Mutations in a minibinder designed against a bacterial DUF2190 family protein

The starting design is a helical minibinder of 87 residues that sits against a bacterial DUF2190 family protein, mainly through its third and fourth helices. All structures and binding outcomes here are predictions, with no affinity measurements behind them.

Target sequence: MPIHLLDKTYKIVSPNGVGAGRVVVQGPLPGECTLPAAENAPGLLGITMHSQLSEGRAVTVRKAGIAEVVAAGAIPAGAPVIAAGSSGKVKQATASPGTKLNCLGFAETTAVTDGDIIEVFISIHEHTA

Starting binder sequence: SSELLKEAEKIFKSMSPKELKELIELFEKNSKYSSQRFAIQELQAILELVKENGGKPSEKDIENFKRLMSDNPKFKRAFLELWRENR

Predicted structure:
Amino acid sequence: MPIHLLDKTYKIVSPNGVGAGRVVVQGPLPGECTLPAAENAPGLLGITMHSQLSEGRAVTVRKAGIAEVVAAGAIPAGAPVIAAGSSGKVKQATASPGTKLNCLGFAETTAVTDGDIIEVFISIHEHTA
Amino acid sequence: SSELLKEAEKIFKSMSPKELKELIELFEKNSKYSSQRFAIQELQAILELVKENGGKPSEKDIENFKRLMSDNPKFKRAFLELWRENR
């Protein structure tokens, strides 16, 4: 069950906007958001609550609470998650030992395959593999 | 596959806004598509942009559609199946 604790409106500056249930990161200016540049992207803001396909327009981002997000593959419930790449999907936060991971939070539900929607408890933090 | 994506694109380019709206409604009323609800919402957003462009997809609408299908392989297959079943 998604839980609303804090939502904030950002200006989406990705050329083709953003879909619903995607992780976004800090854009070039305050109040802007954009898609992650790569897997394990820093600057996480939260999860989009709806699609906004027009660049420069508003999108609501959940910054605290539980939100639904699209998985890029299998994720066990309880696992920390990171940006999977420029799609804004999430993946399990795994890497070689010693790698610092920019975690969005923890999976509340299980993803089996790419495209599954899961609930994430948003708790932005660093995790060392 | 790229073949399925090209087929979906061809279908999208041929659809009227009314046909696309009807397909979206079929997705929305059938609970077996609940796992695709974000993709369905994005397709609805694309429909609204197509309407703003006089009912014909712009280059950007086509790009958005292609990305939607590429990012959501299960939805791509469901889109093709549902369209074929309701031709």
């Amino acid at each position: 069950m998604p839980i609303h604790l804090l939502d904030k409106t950002y200006k989406i500056v990705s050329p083709n906007g953003v879909g619903a249930g995607r992780v976004v990161v800090q854009g070039p200016l305050p109040g802007e958001c954009t898609l992650p540049a790569a897997e394990n992207a820093p600057g996480l803001l939260g999860i989009t609550m709806h699609s906004q396909l027009s660049e420069g327009r508003a999108v609501t981002v959940r910054k605290a609470g539980i939100a639904e997000v699209v998985a890029a593959g299998a994720i066990p419930a309880g696992a920390p998650v990171i940006a999977a790449g420029s799609s804004g999907k999430v993946k399990q936060a795994t890497a070689s030992p010693g790698t610092k991971l920019n975690c969005l939070g923890f999976a509340e539900t299980t993803a089996v395959t790419d495209g599954d929607i899961i609930e994430v408890f948003i708790s932005i933090h660093e995790h060392t593999a | 596959s790229s073949e399925l994506l090209k087929e979906a694109e061809k279908i999208f380019k041929s659809m009227s806004p009314k046909e696309l709206k009807e397909l979206i409604e079929l997705f929305e009323k059938n609970s077996k598509y609940s796992s695709q609800r974000f993709a369905i919402q994005e397709l609805q957003a694309i429909l609204e942009l197509v309407k703003e462009n006089g009912g014909k997809p712009s280059e950007k609408d086509i790009e958005n559609f292609k990305r939607l299908m590429s990012d959501n392989p299960k939805f791509k297959r469901a889109f093709l199946e549902l369209w074929r079943e309701n031709r």

On binder helix 3, R37 forms a salt bridge with target E68, F38 rests on target A20, G21, E68 and I117, and E42, A45 and L49 lie against target L53. On helix 4, K60, E63 and R67 gather around target N16, while D71 engages target R22 and K89. On helix 5, K74 pairs with target D116. Each round mutates the current lead, initially this design.

Round 1 makes P73T, and predicted affinity is essentially unchanged. The proline, on helix 5, only grazes target D114, and threonine finds no lasting partner, so little is lost or gained. The starting design remains the current lead.

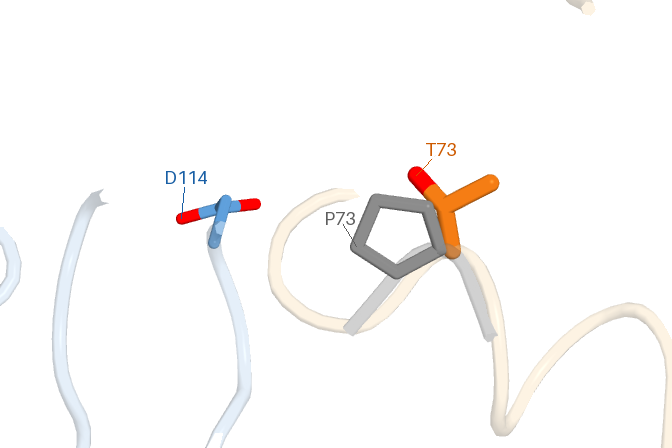
P73T near target D114, with the old side chain in gray, the new one in orange and target residues in blue. Only one of the repeated predictions is pictured each time, with dashes for its possible hydrogen bonds; only those that persist from model to model count as bonds in the text.

In round 2, F38L/E63K is predicted to bind more tightly and becomes the current lead. The smaller leucine keeps target E68 and I117 but gives up A20 and G21, and K63 rests against target N16 where glutamate formed a hydrogen bond. Binder E42 also leaves target L53 for a salt bridge with target R22. That pairing may help, but neither mutation can be credited alone.

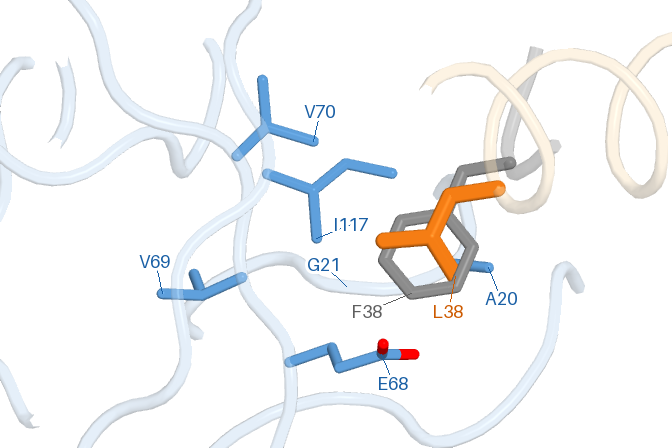
F38L with target A20, G21, E68, V69, V70 and I117.

Round 3 introduces N72H, and predicted affinity increases. In the loop after helix 4, asparagine merely brushes target R22, V70 and G115, whereas histidine hydrogen bonds to R22 and lies against V70. Its ring probably suits a site offering both a polar partner and a nonpolar surface. The mutation is kept.

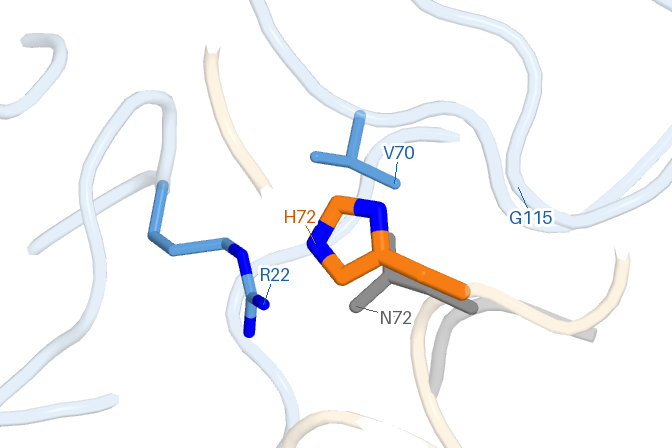
N72H with target R22, V70 and G115.

With K60E in round 4, predicted binding stays about the same. A hydrogen bond from helix 4 to the backbone of target L53 is exchanged for one to target N16, apparently an even trade. The current lead keeps K60.

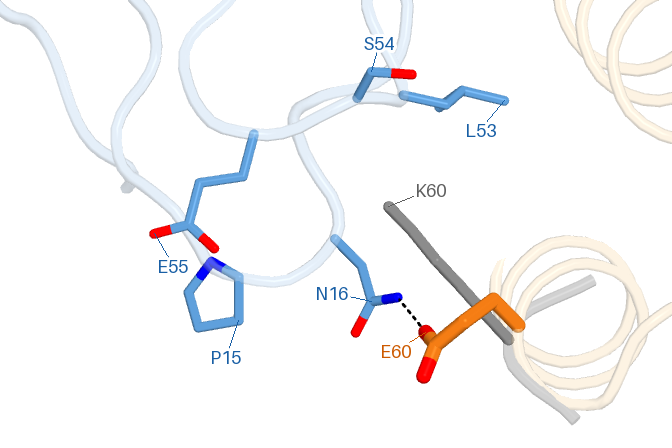
K60E with target P15, N16, L53, S54 and E55.

Round 5 tests L23K/S35G, which is predicted to bind more tightly. Position 23, on helix 2, has no persistent target contact in either form, and loop position 35 only skims target I117 before and after. The contacts do not explain the gain. Both mutations are carried forward.

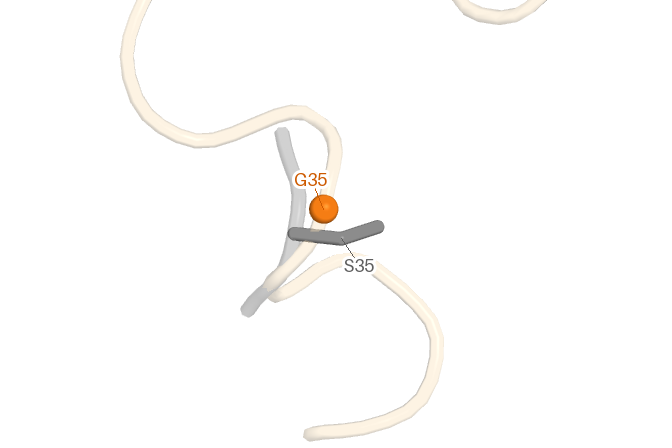
S35G, with no target residue close enough to be drawn.

In round 6, the reversion H72N decreases predicted affinity. The hydrogen bond to target R22 and the packing against target V70 disappear, and binder D71 no longer leans on R22. This mirrors round 3, and histidine stays.

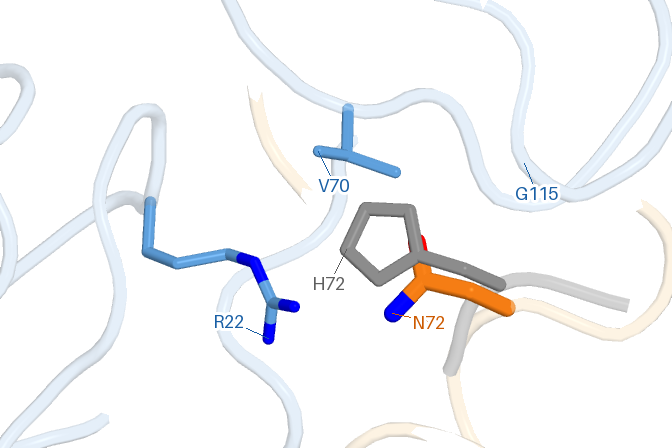
H72N with target R22, V70 and G115.

S70A, in round 7, makes no appreciable difference to predicted affinity and is not adopted. The helix 4 serine has only a glancing contact with target K89 and alanine has no steady one, suggesting that the hydroxyl contributes little.

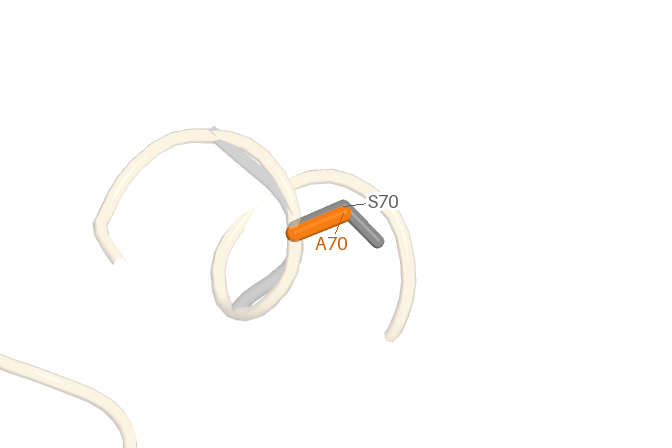
S70A, with no target residue near enough to show.

Round 8 combines Q44K/H72N, and the variant is predicted to bind far more weakly. Position 72 again loses its hold on target R22 and V70. The drop exceeds that for H72N alone, implying an added cost from Q44K in this pairing. The contacts do not account for that cost, since neither side chain at this helix 3 position steadily touches the target. Both mutations are discarded.

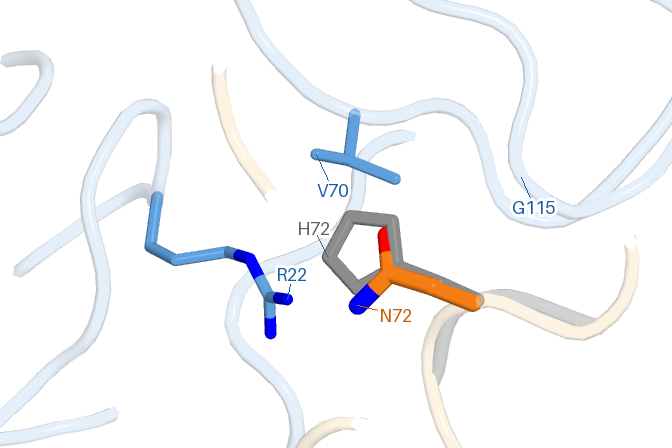
H72N, from Q44K/H72N, with target R22, V70 and G115.

For R37Y/D71L in round 9, predicted affinity decreases sharply. Tyrosine replaces the salt bridge to target E68 with a hydrogen bond and packing. Leucine preserves the hydrogen bond from its backbone to target K89, but loses the salt bridge and packing with target R22. Removing these charge pairs plausibly causes the decline, though their shares are not separated. The current lead is unchanged.

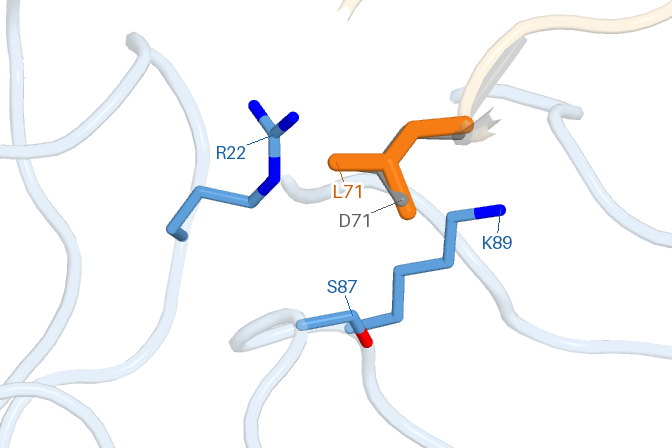
D71L with target R22, S87 and K89.

Round 10 makes Q41D, which increases predicted affinity. The helix 3 glutamine only brushes the target, while aspartate settles against target A20 and hydrogen bonds to both the backbone and side chain of target S51. A carboxylate seems well suited to these donors. Elsewhere, binder L38 reaches target G21, binder E42 meets target G19, and binder E52 forms a salt bridge with target R57, although the losses include the hydrogen bond from binder H72 to target R22. This variant becomes the current lead.

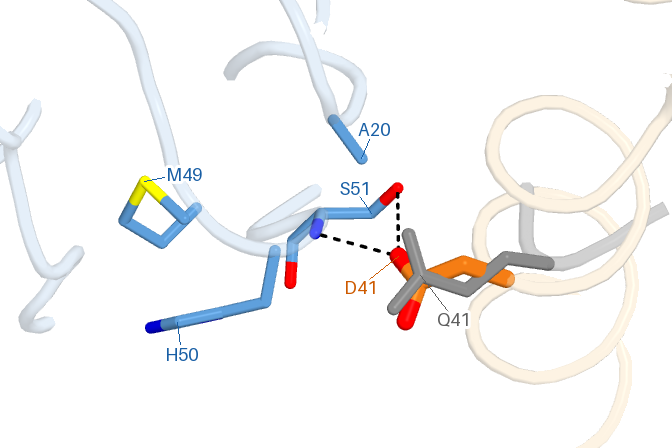
Q41D with target A20, M49, H50 and S51.

In round 11, R37G is predicted to bind about as tightly as the current lead. Removing the side chain eliminates the salt bridge to target E68, and the one between binder E52 and target R57 also goes. Both appear dispensable here, perhaps because exposed charges are nearly as well satisfied by water. R37 is retained.

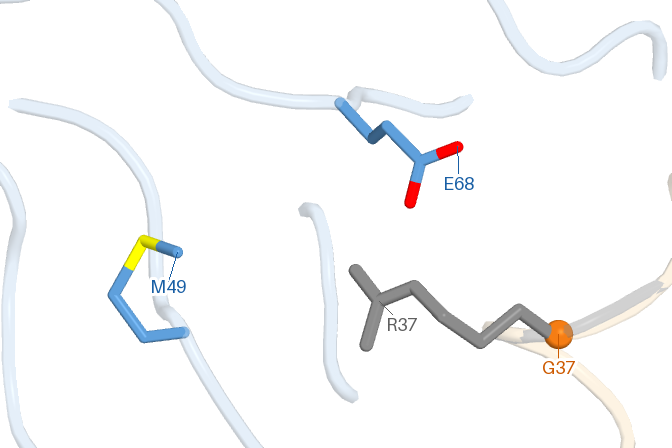
R37G with target M49 and E68.

Round 12 brings H72S and a large decrease in predicted affinity. Serine loses the packing against target V70, and neighboring binder D71 loses its salt bridge and packing with target R22. New contacts elsewhere do not compensate. Because histidine in the current lead already lacks its hydrogen bond to R22, its value probably lies in covering V70 and supporting D71. It stays in place.

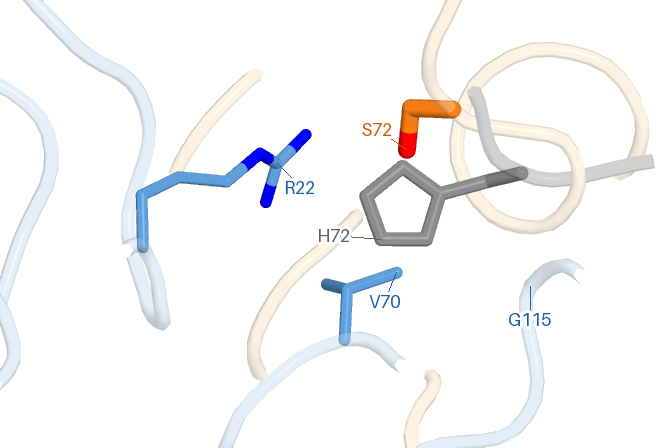
H72S with target R22, V70 and G115.

With D41Y in round 13, the design is predicted to bind much more weakly. Tyrosine makes no stable contact, forfeiting the hydrogen bonds to target S51 and the packing against target A20. Binder L38 and E42 also lose target G21 and G19, respectively, suggesting that the bulky ring fits poorly here. Aspartate is kept.

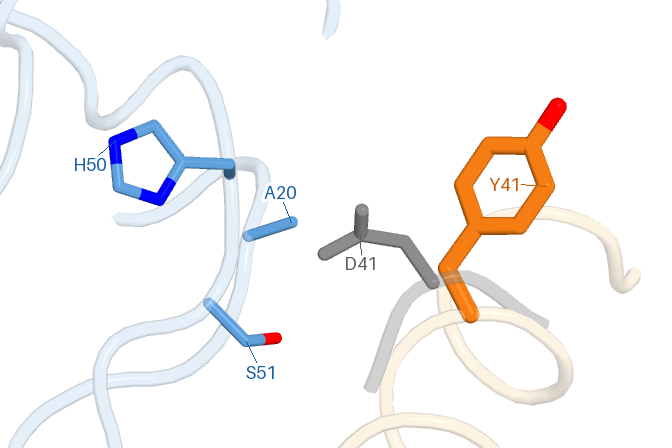
D41Y with target A20, H50 and S51.

Round 14 tests L38P/D41Q, and predicted affinity decreases. Proline loses target G21 and V69 and may strain helix 3, as it lacks a backbone amide hydrogen. Glutamine hydrogen bonds to target S51 this time, but lies against target H50 instead of A20. Either mutation could contribute, and neither is adopted.

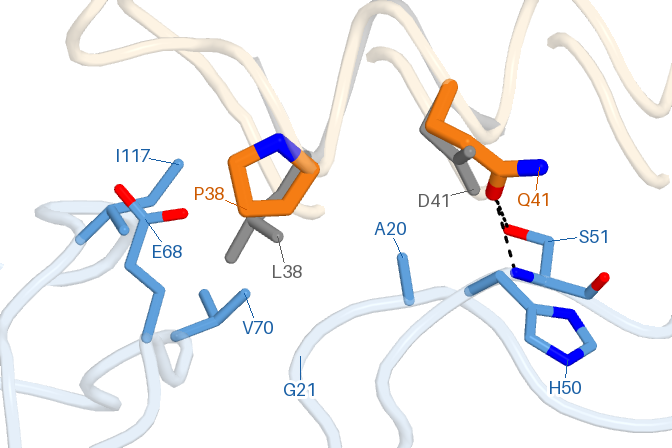
L38P/D41Q with target A20, G21, H50, S51, E68, V70 and I117.

Round 15, L26E/K66Q, leaves predicted affinity about level. These positions, on helices 2 and 4, make no sustained target contact before or after. Binder R67 loses its hydrogen bond to the backbone of target N16 at no evident cost. The current lead stands.

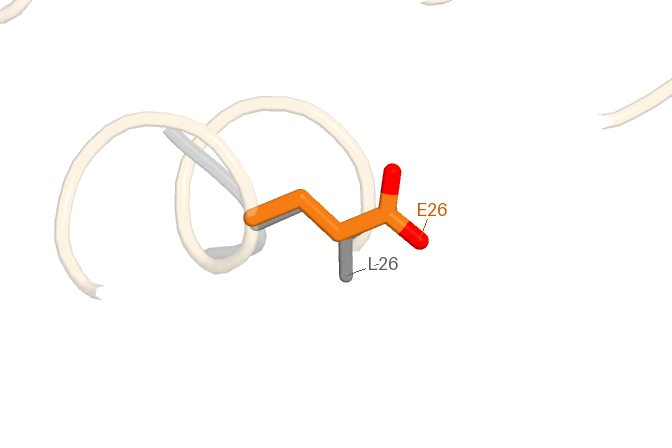
L26E, with no target residue close enough to be drawn.

In round 16, E42S/K60G is predicted to bind far more weakly and is dropped. In the current lead, E42 touches target G19 and pairs with target R22, while K60 hydrogen bonds to the backbone of target L53. The variant cannot be placed reliably on the target, so its contacts are unknown. Loss of the acid and loosening of helix 4 by glycine are both possible causes.

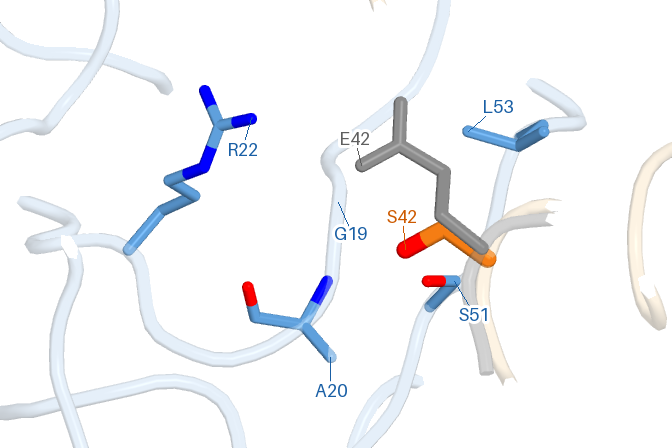
E42S, with the variant laid onto the earlier design's pose, beside target G19, A20, R22, S51 and L53.

Round 17 introduces Q36Y, with little effect on predicted binding. The loop glutamine scarcely reaches target I117, and the larger tyrosine establishes no lasting contact. Q36 remains.

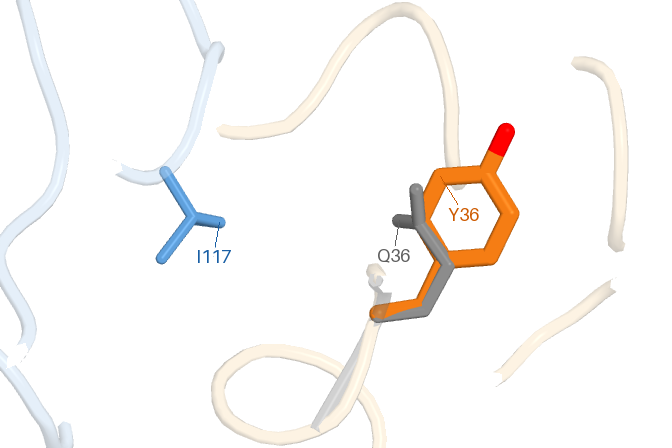
Q36Y with target I117.

With D41E in round 18, predicted affinity holds roughly steady. Glutamate preserves the hydrogen bonds to target S51, consistent with either acid serving here. Binder L38 loses target A20, G21 and V69, perhaps offset by recovered contacts such as the hydrogen bond from binder H72 to target R22. The current lead keeps D41.

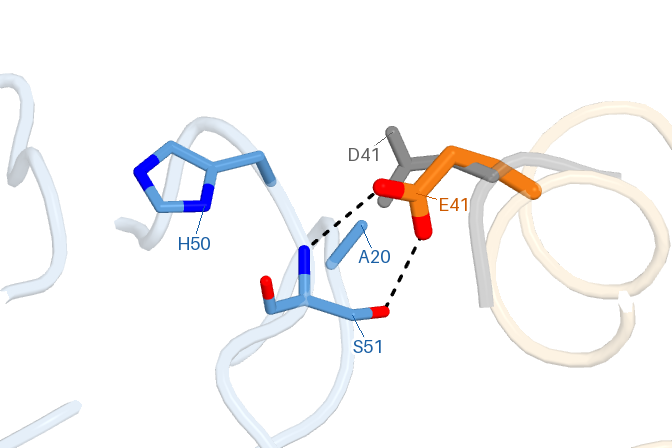
D41E with target A20, H50 and S51.

The best design overall is the one from round 10, carrying L23K/S35G/F38L/Q41D/E63K/N72H. It is predicted to bind far more tightly than the starting design, and its interface is modelled with confidence.

Final binder sequence: SSELLKEAEKIFKSMSPKELKEKIELFEKNSKYSGQRLAIDELQAILELVKENGGKPSEKDIKNFKRLMSDHPKFKRAFLELWRENR

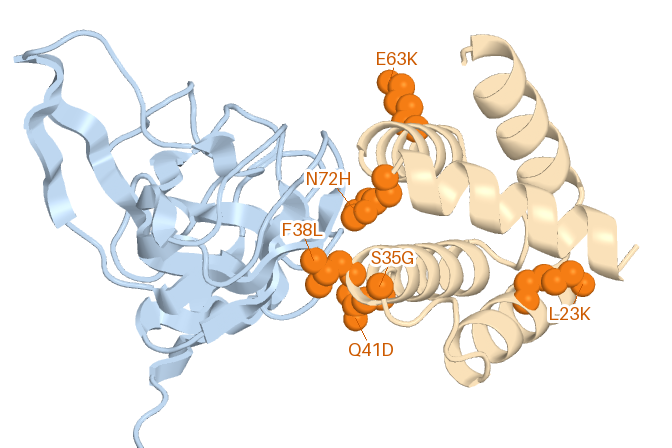
The whole final complex, with the target in pale blue, the binder in pale orange and side chains that differ from the start as orange spheres.

The predictions most clearly favor an acid at binder position 41, either aspartate or glutamate, to accept hydrogen bonds from target S51, and histidine at binder position 72 to cover target V70. Less directly, because these positions change only in paired mutations, they favor acids at binder 42 and 71 around target R22, and leucine at binder 38 against target A20, G21, E68, V69 and I117. Binder A45 and L49 supply nonpolar contact with target L53, and binder K74 pairs with target D116, but none of these is tested.

Binder positions 36, 37, 60, 70 and 73 each tolerate the single mutation tried, so even a modelled salt bridge need not mark an essential residue. The predictions argue against tyrosine at 41 and asparagine or serine at 72. More tentatively, they discourage proline at 38, lysine at 44, glycine at 60 and removal of the acids facing target R22.